User: The target is thioredoxin: MSQNELKFTNETINSATNVLVAVKATWCGPCQTLTPILEELQSEGHPIYLLDADEHGDFVGMNAIRSVPTMIVFRNGQEVTRTSGLKTKEEIVQLLNKE

The starting design is a 94-residue minibinder: NHKKSFSRKDLMAIARRILFYLYGNDGAMTKEELMAAIDKAIKEADKESAKKLKKIRKIAKKYVKKVEKLAKDDPKHDDLADEARDEIEAVIYQ

Predicted starting complex, target first:
């Protein structure tokens, strides 16, 4: 089983040197545009997880997520940046590379 | 008889959508879409769930009206959303 097929957990974040977690929802219009962009980046080997807010309410609460779509970059278990709203493929790659 | 019983998880999903709207929502949904989703949930709900959902709708209408008066980046969005959260959770967990 590949890493992309494992259930998302806090250990997923803590074990990753670099990971982007995108929180979305089925009822969210901009999320419909963002999802295929994130899936393309994911298929290219970028460390990206897509979480549905209604399936991951605990994650939403623990991370004080107040809107969708929201993307958070974690490095070695620590949040280093977050952004909300629609982003381009290039902006998402910049988030993953941001200091 | 085929109406849905809304669990606490189901009610929290409705609440989350309301709260995301109140926090300033980044264009995730319109006011009309939000209210239509709540109305649809009420229509599908059994009698007990519909009572809770109607109280939640009343709270949503109150706070949507209040945030409509605010500039997009006004920090009062957070305060009003937090107040709405407390009121909605009181309905869900009563």

Where do they meet?

Model: Every structure and outcome here is a model prediction, not an experimental result. The site consists mostly of target loops, around Trp27, Asp54 and Ile65 to Val68. The binder covers it with helix 1 and the following loop, while helix 4 reaches target Arg66. Each mutant is compared with the template, the best design so far.

User: Say what R17H+A28S does to the interaction.

Model: Binder Arg17, in helix 1, rests against target Trp27, and the loop's Ala28 forms a backbone-to-backbone hydrogen bond with target Gly29. The pair is predicted to loosen the interaction greatly. No reliable bound arrangement emerges, so the contacts cannot show which replacement is responsible.

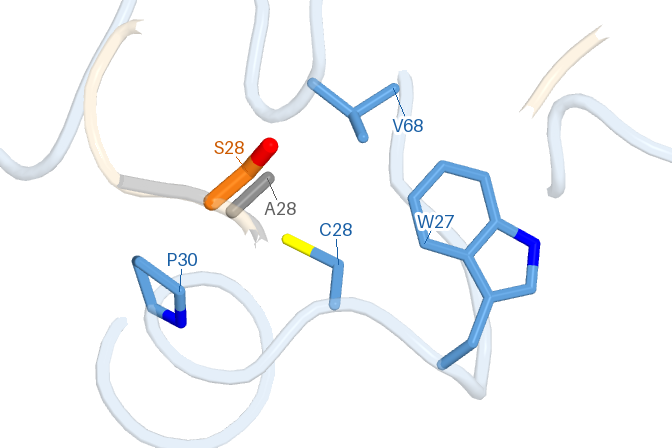
A28S, with the old side chain gray, the new one orange, and target Trp27, Cys28, Pro30 and Val68 blue. The close-ups each come from a single predicted structure, whose polar contacts are dashed; the discussion ignores those that don't recur across predictions.

User: Statement: R16I would impair recognition of the target. True?

Model: Binder Arg16, in helix 1, touches target Ala53 and forms a salt bridge with Asp54. True, predicted recognition is severely impaired. Isoleucine only grazes target Gly57, probably too short to make up for the lost contacts, even though binder Lys9 gains a salt bridge with target Glu55.

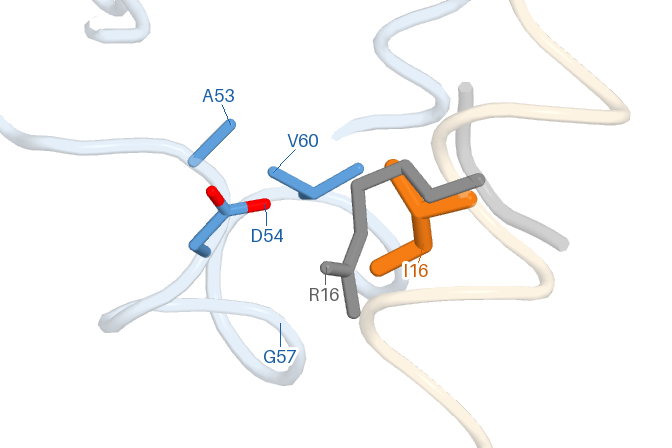
R16I beside target Ala53, Asp54, Gly57 and Val60.

User: Is M12K+Y23S expected to keep, gain or lose binding?

Model: In binder helix 1, Met12 has no stable target contact and Tyr23 lies against target Arg66. The mutant is expected to gain binding and becomes the template. Lys12 has no lasting partner and Ser23 just brushes Arg66, but binder Asp78 now packs against that arginine and Asp82 forms a salt bridge with it. Removing the ring may give these acids better access, though neither replacement is tested alone.

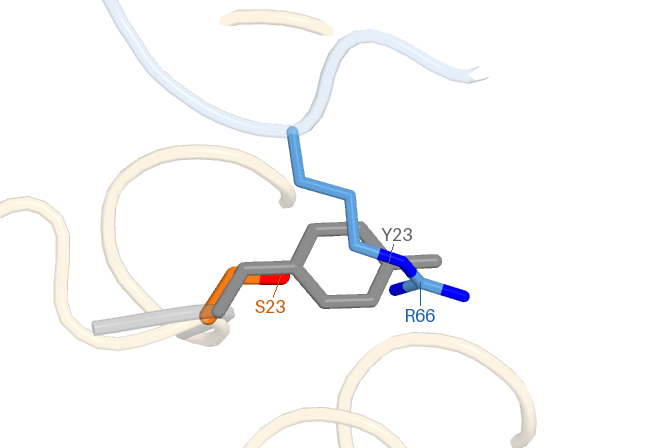
Y23S beside target Arg66.

User: What does N25D do to the interaction?

Model: Asn25, in the binder's loop, leans on target Ser67. Nothing notable is predicted; the interaction holds and the template stays. Aspartate keeps that contact and adds a hydrogen bond to the backbone of target Val68, perhaps offset by the cost of partly burying a charge.

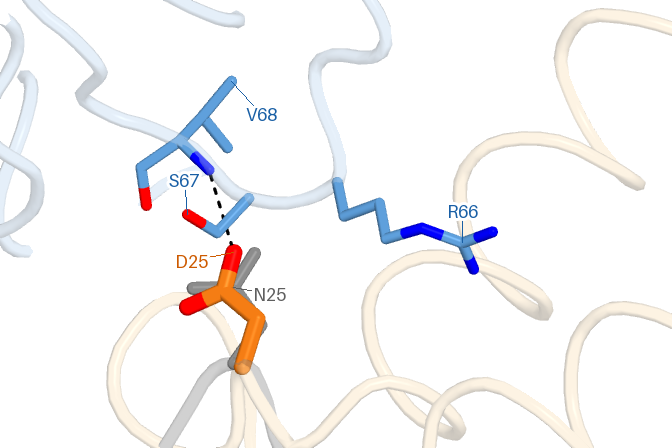
N25D beside target Arg66, Ser67 and Val68.

User: K9R+R17M would impair recognition. True?

Model: In binder helix 1, Lys9 skims target Asp54 and Glu55, and Arg17 lies on target Trp27. True, modelled recognition is impaired. Arg9 and Met17 keep the same partners, so the contacts do not explain the loss.

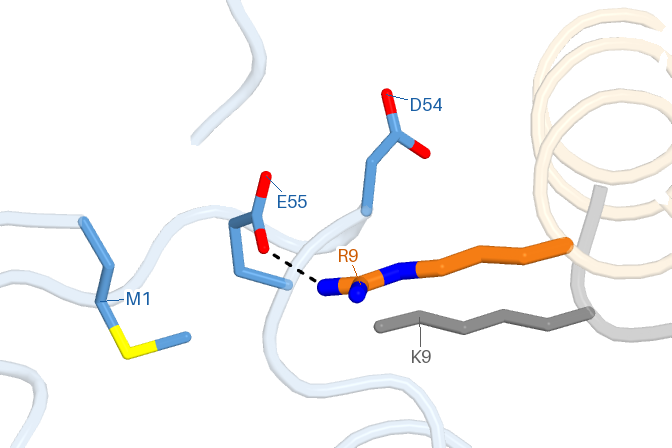
K9R beside target Met1, Asp54 and Glu55.

User: Should F20D+A28L keep, gain or lose binding?

Model: Binder Phe20, in helix 1, nestles among target Trp27, Val60 and Ile65 to Val68. Binder Ala28 touches target Cys28 and bonds to the Gly29 backbone. A large loss of binding is expected, with no dependable placement on the target. A charge in that largely nonpolar hollow is a plausible cause, although the bulkier leucine may contribute.

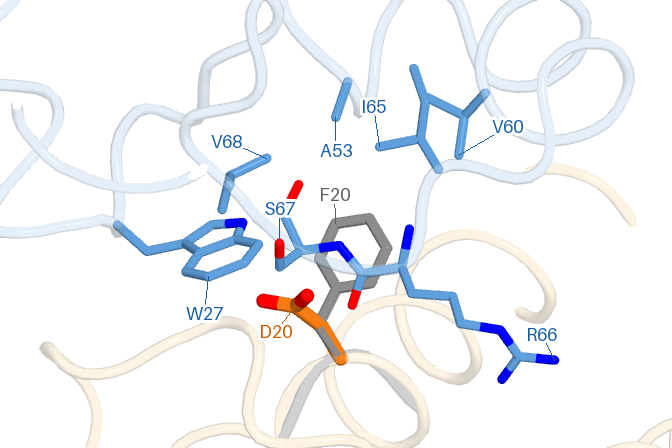
F20D laid onto the template's pose, with target Trp27, Val60 and Ile65 to Val68.

User: Say what M29I does to the interaction.

Model: Met29, in the binder's loop, sits against target Trp27. The interaction is predicted to hold, and the template is unchanged. Isoleucine meets the same ring, apparently serving about as well as methionine.

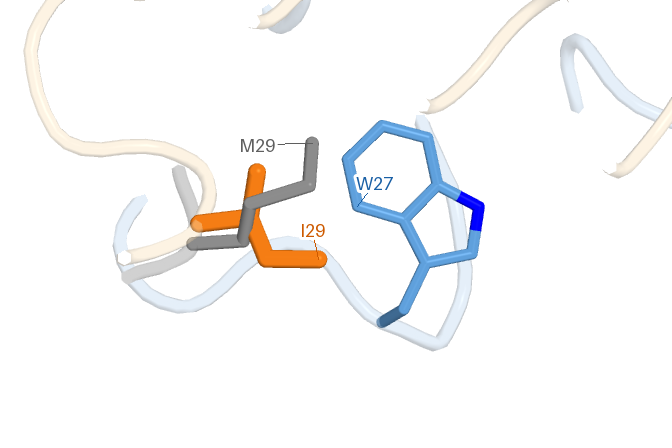
M29I beside target Trp27.

User: Is it true that K9E+D78S would impair recognition?

Model: Binder Lys9 lightly contacts target Asp54 and Glu55, while Asp78, in helix 4, packs against target Arg66 and forms a salt bridge with it. True, predicted recognition falls sharply. Glu9 has no stable contact and Ser78 hardly reaches Arg66. Both losing the bridge and placing an acid near the target's acids could hurt.

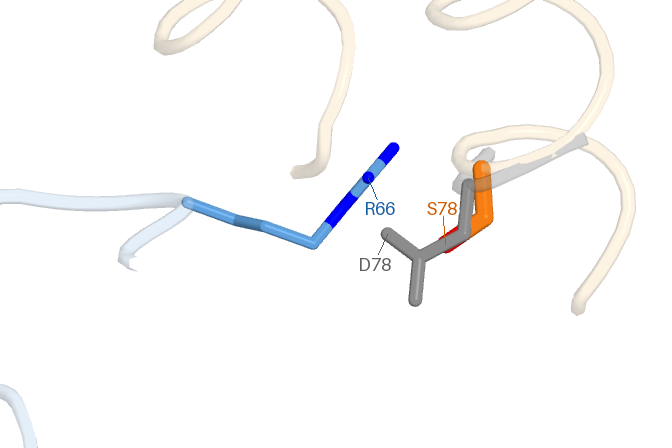
D78S beside target Arg66.

User: Does A81M keep, gain or lose binding?

Model: Ala81, in binder helix 4, only grazes target Arg66. The mutant is expected to lose binding heavily. Yet methionine packs against Arg66, and binder Ser23 gains a hydrogen bond to that arginine's backbone. These contacts do not explain the loss; crowding around the arginine is one possibility.

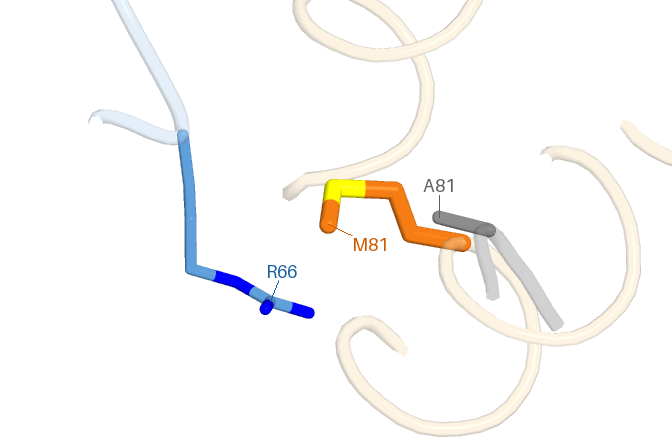
A81M beside target Arg66.

User: What does D82E do to the interaction?

Model: Asp82, in binder helix 4, forms a salt bridge with target Arg66. The modelled interaction loosens greatly. Glutamate makes no lasting target contact despite having the same charge, which suggests that its extra carbon puts the carboxylate out of position.

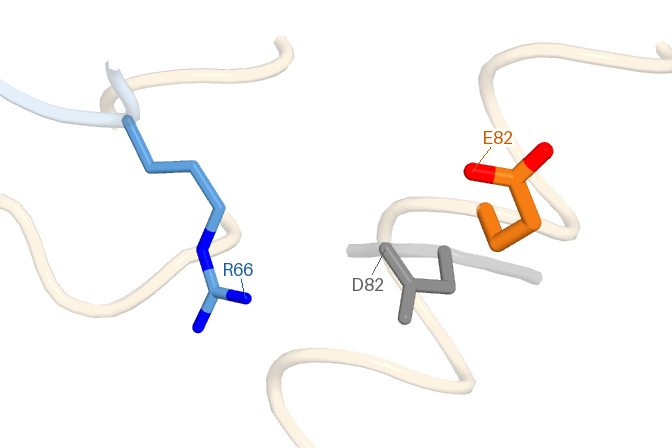
D82E beside target Arg66.

User: Statement: F20E would impair recognition. True?

Model: Binder Phe20 fills the space between target Trp27, Val60 and Ile65 to Val68. True, computed recognition is severely impaired, and no convincing complex forms. This replacement stands alone, so it points to position 20 itself: an acid probably cannot replace the ring's packing or tolerate its burial.

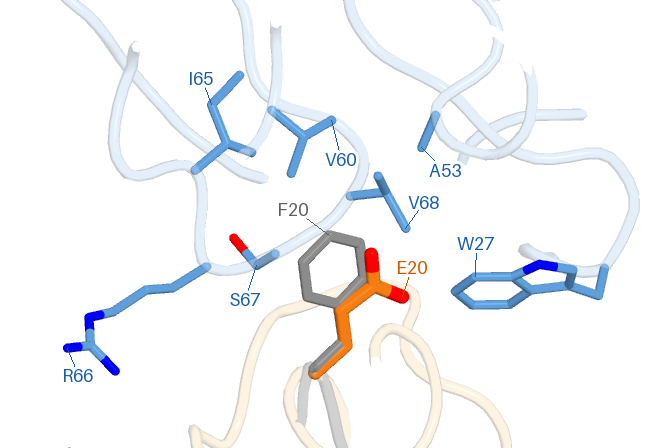
F20E laid onto the template's pose, with target Trp27, Val60 and Ile65 to Val68.

User: Is A13V+R17Q likely to keep, gain or lose binding?

Model: In binder helix 1, Ala13 brushes target Asp54 and Arg17 rests on target Trp27. A large loss is predicted, leaving the binder's placement uncertain. Branched valine may crowd the interface or strain the helix, and glutamine may cover the ring less well, but their effects cannot be separated.

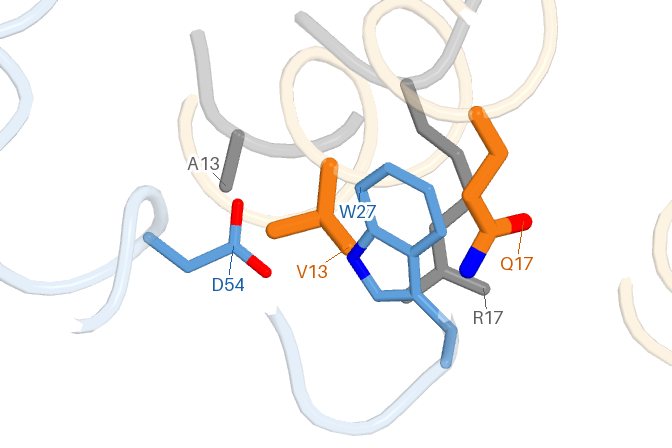
A13V+R17Q beside target Trp27 and Asp54.

User: Say what G27E does to the interaction.

Model: Gly27, in the binder's loop, has a glancing contact with target Pro30. The replacement is predicted to tighten the interaction and joins the template. Glutamate touches Pro30 just as lightly, so the contacts offer no explanation. Replacing flexible glycine might steady the loop.

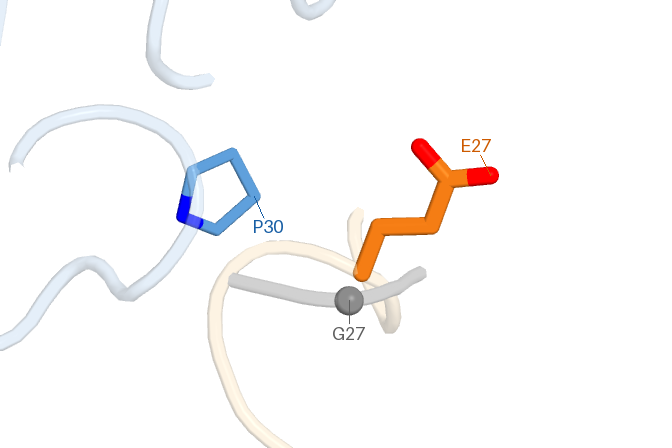
G27E beside target Pro30.

User: K9D+N25L would impair recognition. True?

Model: In this template, binder Lys9 forms a salt bridge with target Glu55, and binder Asn25 touches target Ser67 and hydrogen-bonds to the Val68 backbone. True, predicted recognition suffers badly, with no trustworthy bound structure. Aspartate may repel Glu55, and leucine's side chain cannot hydrogen-bond; either could matter.

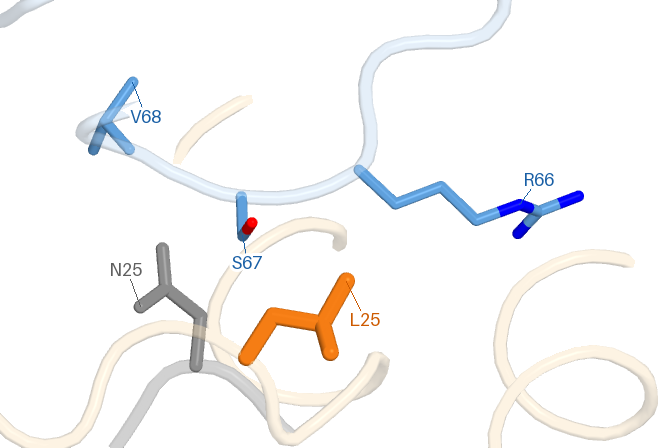
N25L laid onto the template's pose, with target Arg66, Ser67 and Val68.

User: Should A90K keep, gain or lose binding?

Model: Ala90, in binder helix 4, has no stable contact with the target. The mutant is expected to keep binding, and the template stays. Lysine finds no partner either, presumably because it lies outside the interface.

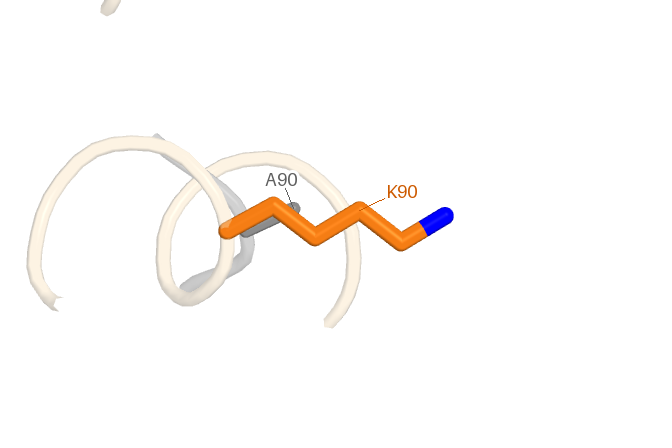
A90K, with no target residue close enough to draw.

User: What does M29Q do to the interaction?

Model: Binder Met29 lies against target Trp27. The modelled interaction tightens, making this mutant the template. Glutamine keeps that contact, while binder Ala28 now also meets Trp27 and binder Ala13 settles against target Asp54. A polar tip may suit this edge of the site and let neighbouring residues sit closer.

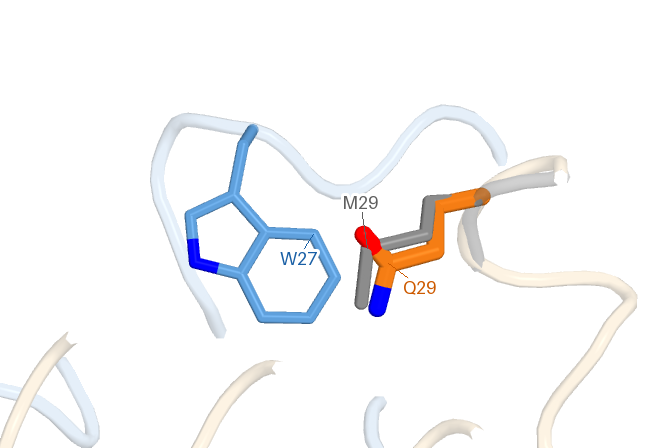
M29Q beside target Trp27.

User: Statement: R16Y would impair recognition. True?

Model: Binder Arg16 still touches target Ala53 and pairs with Asp54. Not true; predicted recognition stays steady, and the template keeps arginine. Tyrosine instead lies against target Gly57, Val60 and Gly61. Binder Lys12 gains a salt bridge with target Asp58, and binder Lys9 and Phe20 pack against target Glu55 and Ile65 respectively, while binder Ala28 leaves target Trp27. The new contacts seem to balance those lost.

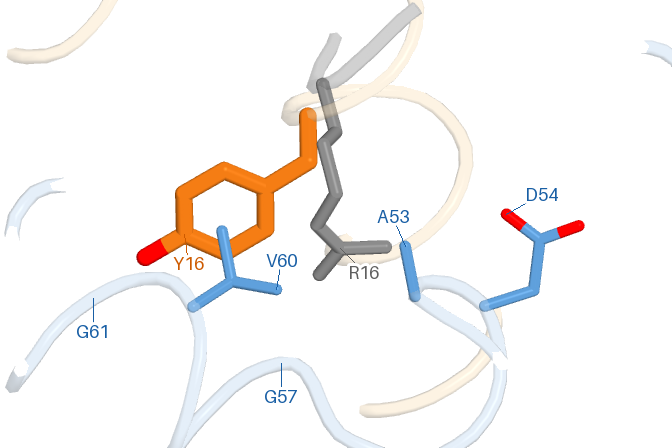
R16Y beside target Ala53, Asp54, Gly57, Val60 and Gly61.

User: Which design is best overall?

Model: The one carrying M12K+Y23S+G27E+M29Q, which has a confidently modelled interface and is predicted to bind far better than the start: NHKKSFSRKDLKAIARRILFYLSGNDEAQTKEELMAAIDKAIKEADKESAKKLKKIRKIAKKYVKKVEKLAKDDPKHDDLADEARDEIEAVIYQ

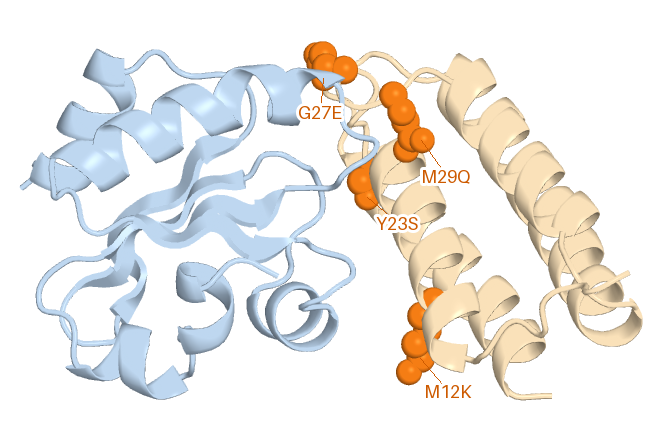
The final complex, with the target pale blue, the binder pale orange and the changed side chains as orange spheres.

User: What does this target want from a binder?

Model: The predictions favor a nonpolar ring at binder position 20, seated among target Trp27, Val60 and Arg66 to Val68. They also favor aspartates at binder positions 78 and 82, paired with target Arg66, with small neighbours at 81 and possibly 23. Binder position 16 seems to need reach, either arginine to target Asp54 or tyrosine toward target Val60.

Around target Trp27, the preferred binder has Arg17, Ala28 and Gln29, with Ala28 bonded to the target's backbone, although positions 17 and 28 are only tested in double mutants. Its loop also does better with glutamate than glycine at 27, and accepts asparagine or aspartate at 25.

The predictions disfavor an acid at binder position 20, isoleucine at 16, methionine at 81 and even the conservative glutamate at 82. Acids at binder position 9, near target Asp54 and Glu55, also look unfavorable, though that evidence comes only from paired replacements.